The target was the protein component of ribonuclease P from Actinomycetota.

Target sequence: MLTASNRLRSSAEFTATTRNGFRVAKTHLVAHFHLPSGASGPAKVGFTVSSAVGGSVVRHRVTRQLRAGCQGLVADLPAGSRLVVRALPAAAQASTSDLQDELRAVVCAVIAKSTAQ

Starting nanobody, numbered sequentially along the chain: ELQLVESGGGLVQAGGSLTVSCAASGFAVSNYLMGWSRQAPGKERELVAGIFISGSTEYADTVKGRFTISRDNAKNTLYLQMNSLKPEDTAMYYCARHIGRRDTDRSAKVYWGQGTQVTVSG

All structures and binding effects described here were computed, and none was measured.

The first trial, Gly100Ile in the binder's CDR3, gave a poorer predicted binder. Glycine had only grazed the target's Asp76, Pro78 and Ala79, and with isoleucine the complex could not be modelled reliably. A branched side chain may have needed more room than this loop offered. The starting design remained the template, the best design so far.

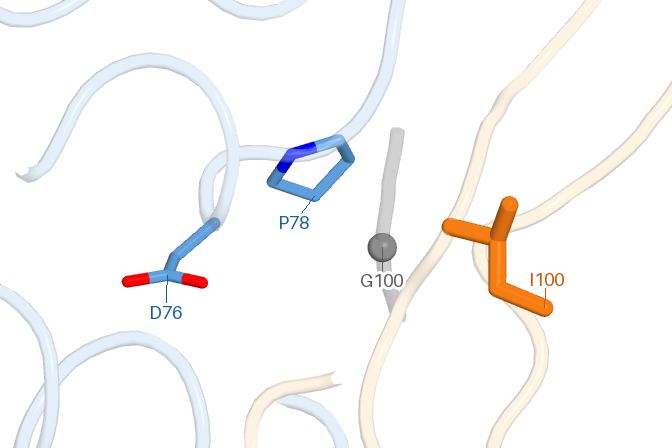
Gly100Ile, with the old residue in gray, the new one in orange and target Asp76 and Pro78 in blue. Only one of the repeated predictions is pictured each time, with dashes for its possible hydrogen bonds; the text goes by what most predictions agree on, which may be fewer bonds.

Trial 2 paired Arg101Tyr with Arg106Lys in CDR3 and was predicted to be tolerated, with no clear gain. Tyr101 kept arginine's contact with target Ala75 and added a main-chain hydrogen bond to target Leu77, while Lys106 bonded to the backbone of target Ala39. Extra contacts alone were not enough, and neither mutation was kept.

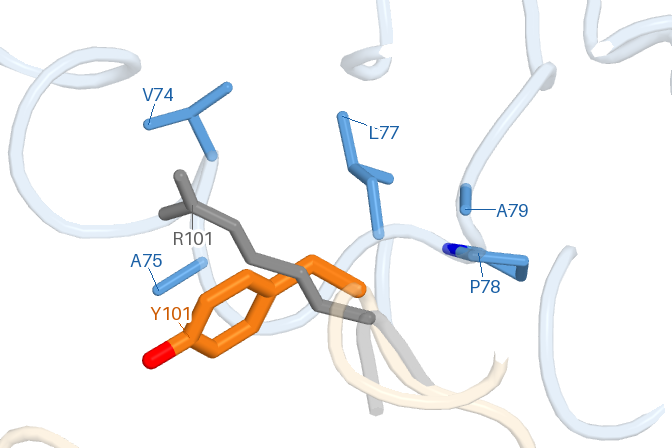
Arg101Tyr beside target Ala75, Leu77 and Pro78.

Trial 3 combined Ile53Lys and Glu58Gln in CDR2 with Gly100Gln and Arg101Trp, and ranked lower. No dependable binding mode emerged. Neutral Gln58 could not replace Glu58's salt bridge to target Arg104, and position 100 again gained a side chain, but any of the four mutations could have been responsible.

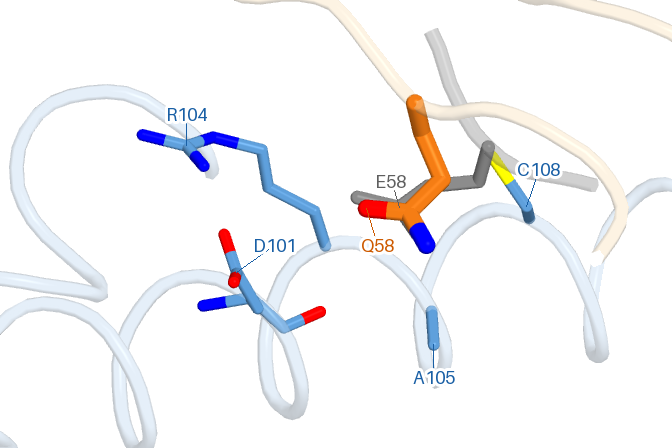
Glu58Gln near target Arg104, Ala105 and Cys108.

Phe52Tyr in CDR2, the fourth trial, was expected to reduce affinity sharply. Phenylalanine had rested against the target's helical residues Leu73, Asp76, Arg104 and Cys108. The variant could not be placed with confidence, suggesting that this template did not accommodate the added hydroxyl.

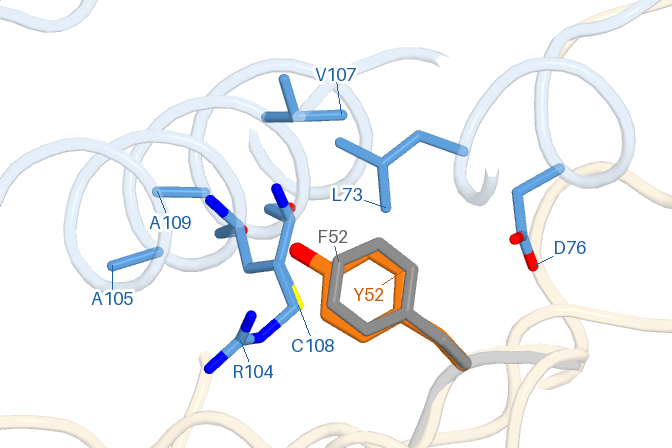
Phe52Tyr laid onto the template's pose, among target Leu73, Asp76, Arg104 and Cys108.

In trial 5, Phe52Leu, Ile53Leu, Arg101Glu and Val110Leu together were predicted to be damaging. They removed the aromatic ring, reshaped the side chains touching target Asp76 and Thr115, and reversed a charge beside target Ala75. The pose was too uncertain to separate these effects.

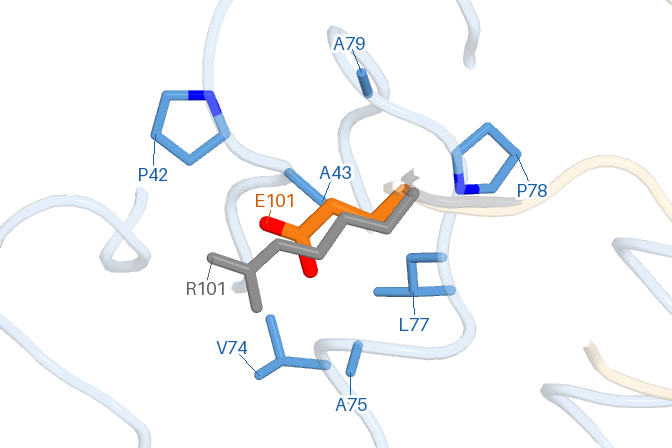
Arg101Glu with target Ala75, Leu77, Pro78 and Ala79.

Trial 6, Ile99Pro in CDR3, was expected to enhance affinity. Isoleucine had touched target Leu35, Pro78 and Thr115, whereas proline kept only Pro78, so the contacts did not explain the gain. Proline restricts the backbone and may have held the loop in a useful shape. This variant became the template.

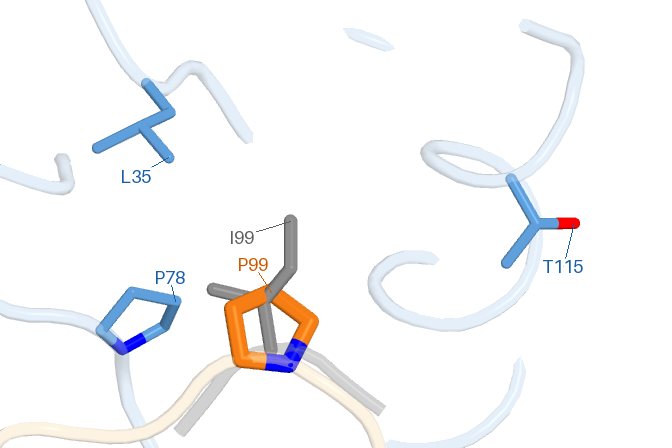
Ile99Pro with target Leu35, Pro78 and Thr115.

Asp105Gly, further along CDR3, left the ranking essentially unchanged in trial 7. Aspartate's hydrogen bond to the backbone of target Gly38 gave way to a main-chain bond with target Ala39. One link to this loop may have compensated for the other, and the template kept Asp105.

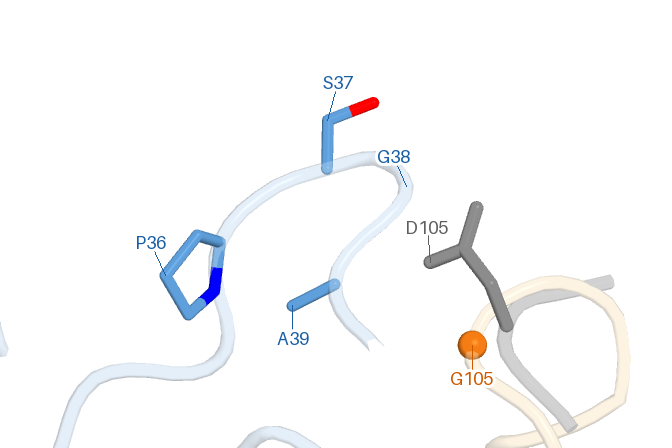
Asp105Gly beside target Ser37, Gly38 and Ala39.

Trial 8 introduced Leu33Val in CDR1 and produced a much poorer predicted binder. Valine retained leucine's contact with target Ile111 and also touched target Asp76, so no lost contact accounted for the drop. Being shorter and branched nearer the backbone, it may have filled the space less well.

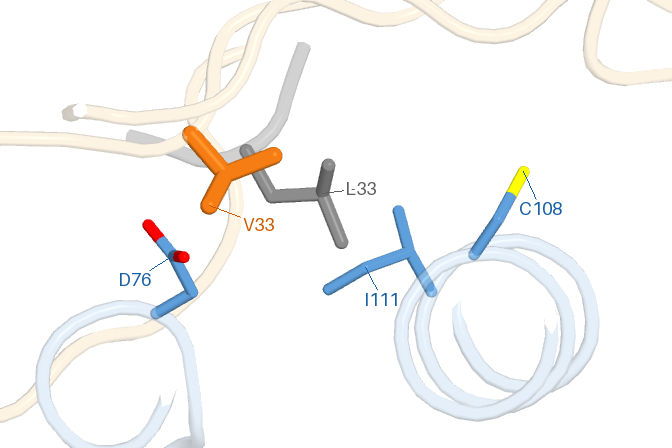
Leu33Val with target Asp76, Cys108 and Ile111.

Leu33Tyr, Glu58Phe, His98Asn and Arg101Phe came together in trial 9, which ranked lower. Tyr33 reached more of the target, but Phe58 gave up the salt bridge to target Arg104, Asn98 lost contact with target Ala112, and Phe101 lacked the template's main-chain bond to target Leu77. These losses plausibly outweighed the new packing, though no mutation was isolated.

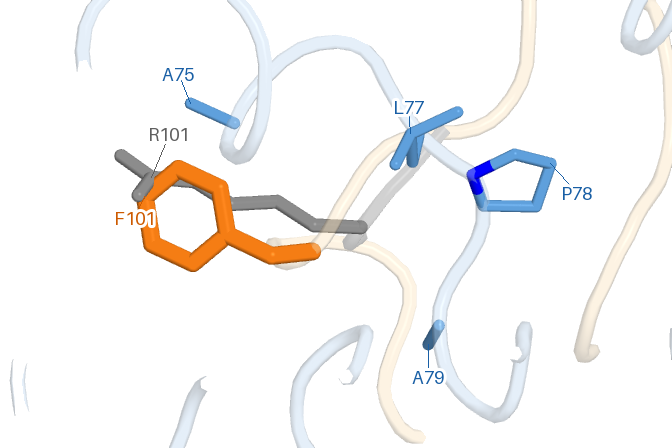
Arg101Phe near target Ala75, Leu77 and Pro78.

Trial 10, Gly100Val, was predicted to be severely damaging. Glycine had skimmed the target from Asp76 to Ala79, and valine left no trustworthy pose. As with isoleucine, the likely problem was too little space or the loss of a backbone shape that favors glycine.

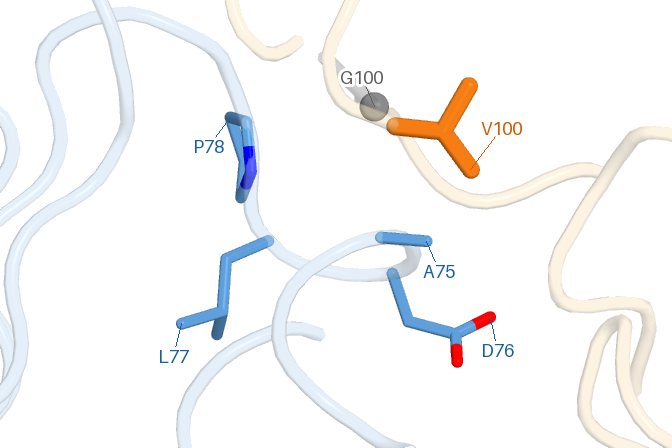
Gly100Val alongside target Ala75, Asp76, Leu77 and Pro78.

Trial 11 joined His98Tyr and Arg101Gly in CDR3, a pair predicted to be advantageous. Tyrosine lay against target Ile111 and Ala112, as histidine had, and its larger ring may have covered that nonpolar patch better. Gly101 traded arginine's packing on target Ala75 and its bond to Leu77 for a main-chain bond to Ala75. Either mutation could have helped, and both entered the template.

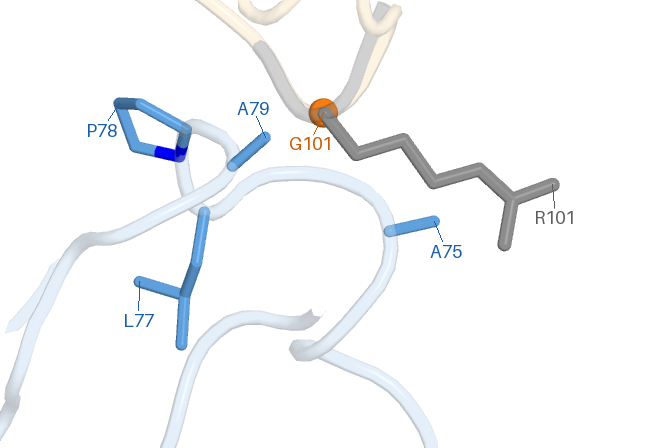
Arg101Gly with target Ala75, Leu77 and Pro78.

With Leu33Arg and Glu58Met, trial 12 ranked far lower. Arginine put a charge where leucine had met the target's hydrophobic Ile111, and methionine removed the salt bridge to target Arg104. Burying a charge is costly, but without a reliable pose that explanation remained tentative.

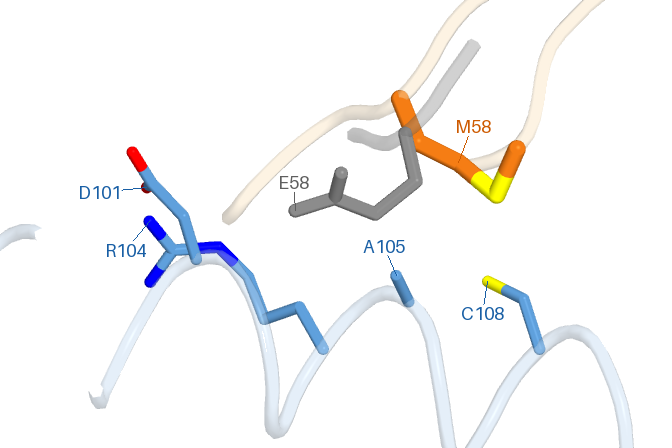
Glu58Met near target Asp101, Arg104 and Ala105.

Phe52Tyr, Glu58His, Gly101Met and Arg106Val made trial 13 a better predicted binder. Tyr52 still sat against target Leu73, Asp76 and Arg104, and now hydrogen-bonded to the target backbone at Arg104 and Cys108. His58 lost the salt bridge but lay along target Arg104, Ala105 and Cys108, while the backbone of binder Thr57 gained a bond to Arg104. Met101 only brushed the target, and Val106 made no lasting contact.

Binder Leu33 and Tyr98 also exchanged contact with target Ile111 for Cys108. Since Phe52Tyr alone had ranked far lower in trial 4, its hydroxyl probably depended on the altered surroundings, perhaps His58 or the earlier CDR3 mutations. All four mutations were carried forward.

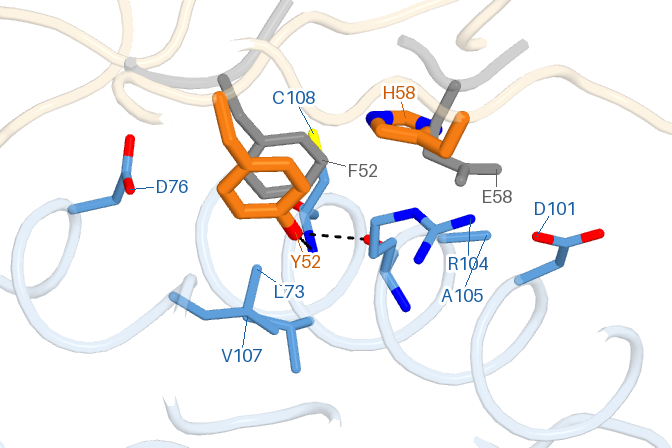
Phe52Tyr and Glu58His with target Leu73, Asp76, Arg104, Ala105 and Cys108.

Trial 14, Tyr52Arg with Ile53Leu, was expected to reduce affinity greatly. It removed the ring and hydroxyl that had engaged the target's helices and altered the side chain resting on target Ala75 and Asp76. No convincing pose remained. Flexible, charged arginine was probably a poor substitute for tyrosine, although Leu53 could have contributed.

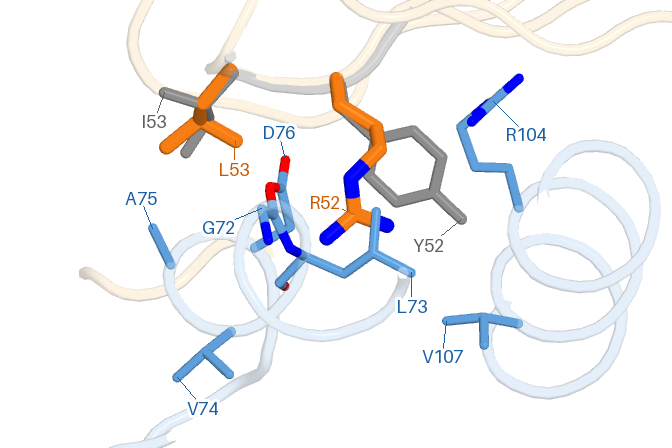
Tyr52Arg and Ile53Leu laid onto the template's pose, near target Leu73, Ala75, Asp76 and Arg104.

Pro99Tyr and Gly100Leu, in trial 15, ranked much lower. Proline had by then contacted target Pro78, Ile111 and Thr115, and the bulkier pair could not be positioned reliably. This matched every other replacement of Gly100, though losing proline may have added to the cost.

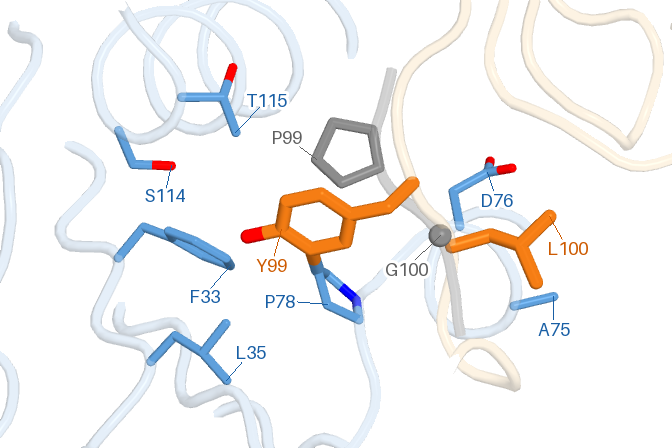
Pro99Tyr and Gly100Leu with target Leu35, Asp76, Pro78 and Thr115.

Trial 16 combined Tyr32Ala, Leu33Phe, Asp103Tyr and Asp105Ile, and was predicted to be highly damaging. Phe33 met target Ile111 instead of Asp76 and Cys108, and Ile105 lost aspartate's hydrogen bonds to target Ser37 and Gly38. Binder positions 32 and 103 lost only marginal contacts, but Thr57 lost its bond and His58 its packing with target Arg104, suggesting a wider disturbance. The template stayed as it was.

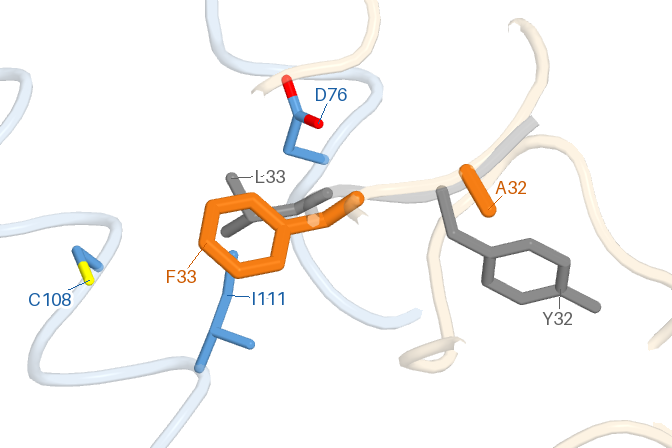
Leu33Phe and Tyr32Ala near target Asp76, Cys108 and Ile111.

The best design overall came from trial 13. It differed from the start by Phe52Tyr, Glu58His, His98Tyr, Ile99Pro, Arg101Met and Arg106Val, ranked far higher, and had a confidently predicted interface.

Final sequence: ELQLVESGGGLVQAGGSLTVSCAASGFAVSNYLMGWSRQAPGKERELVAGIYISGSTHYADTVKGRFTISRDNAKNTLYLQMNSLKPEDTAMYYCARYPGMRDTDVSAKVYWGQGTQVTVSG

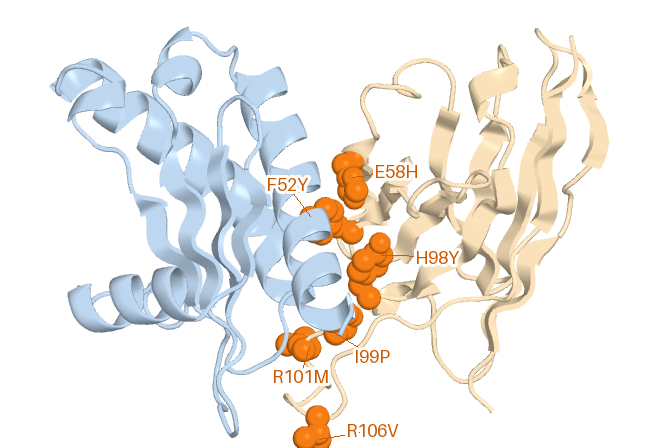
The final complex, with the target in pale blue, the binder in pale orange and side chains that differ from the start as orange spheres.

Against this target, the predictions favored a binder that covered the helical surface around Asp76, Arg104 and Cys108. In the binder's CDR2, that meant an aromatic ring at 52, with tyrosine favored only in the later combination that included His58. Ile53 and Thr57 supplied backbone hydrogen bonds, and a salt bridge at 58 was dispensable in that setting. Leucines at 33 and framework position 47 provided nonpolar packing on target Cys108.

In CDR3, the predictions favored a ring at 98, proline at 99 and glycine at 100. Position 105 reached a target loop as either aspartate or glycine, while 101 and 106 accepted varied side chains. The changes to avoid were a side chain at 100, a nonaromatic residue at 52, and a smaller, aromatic or charged replacement for Leu33, bearing in mind that several of these were tried only alongside other mutations.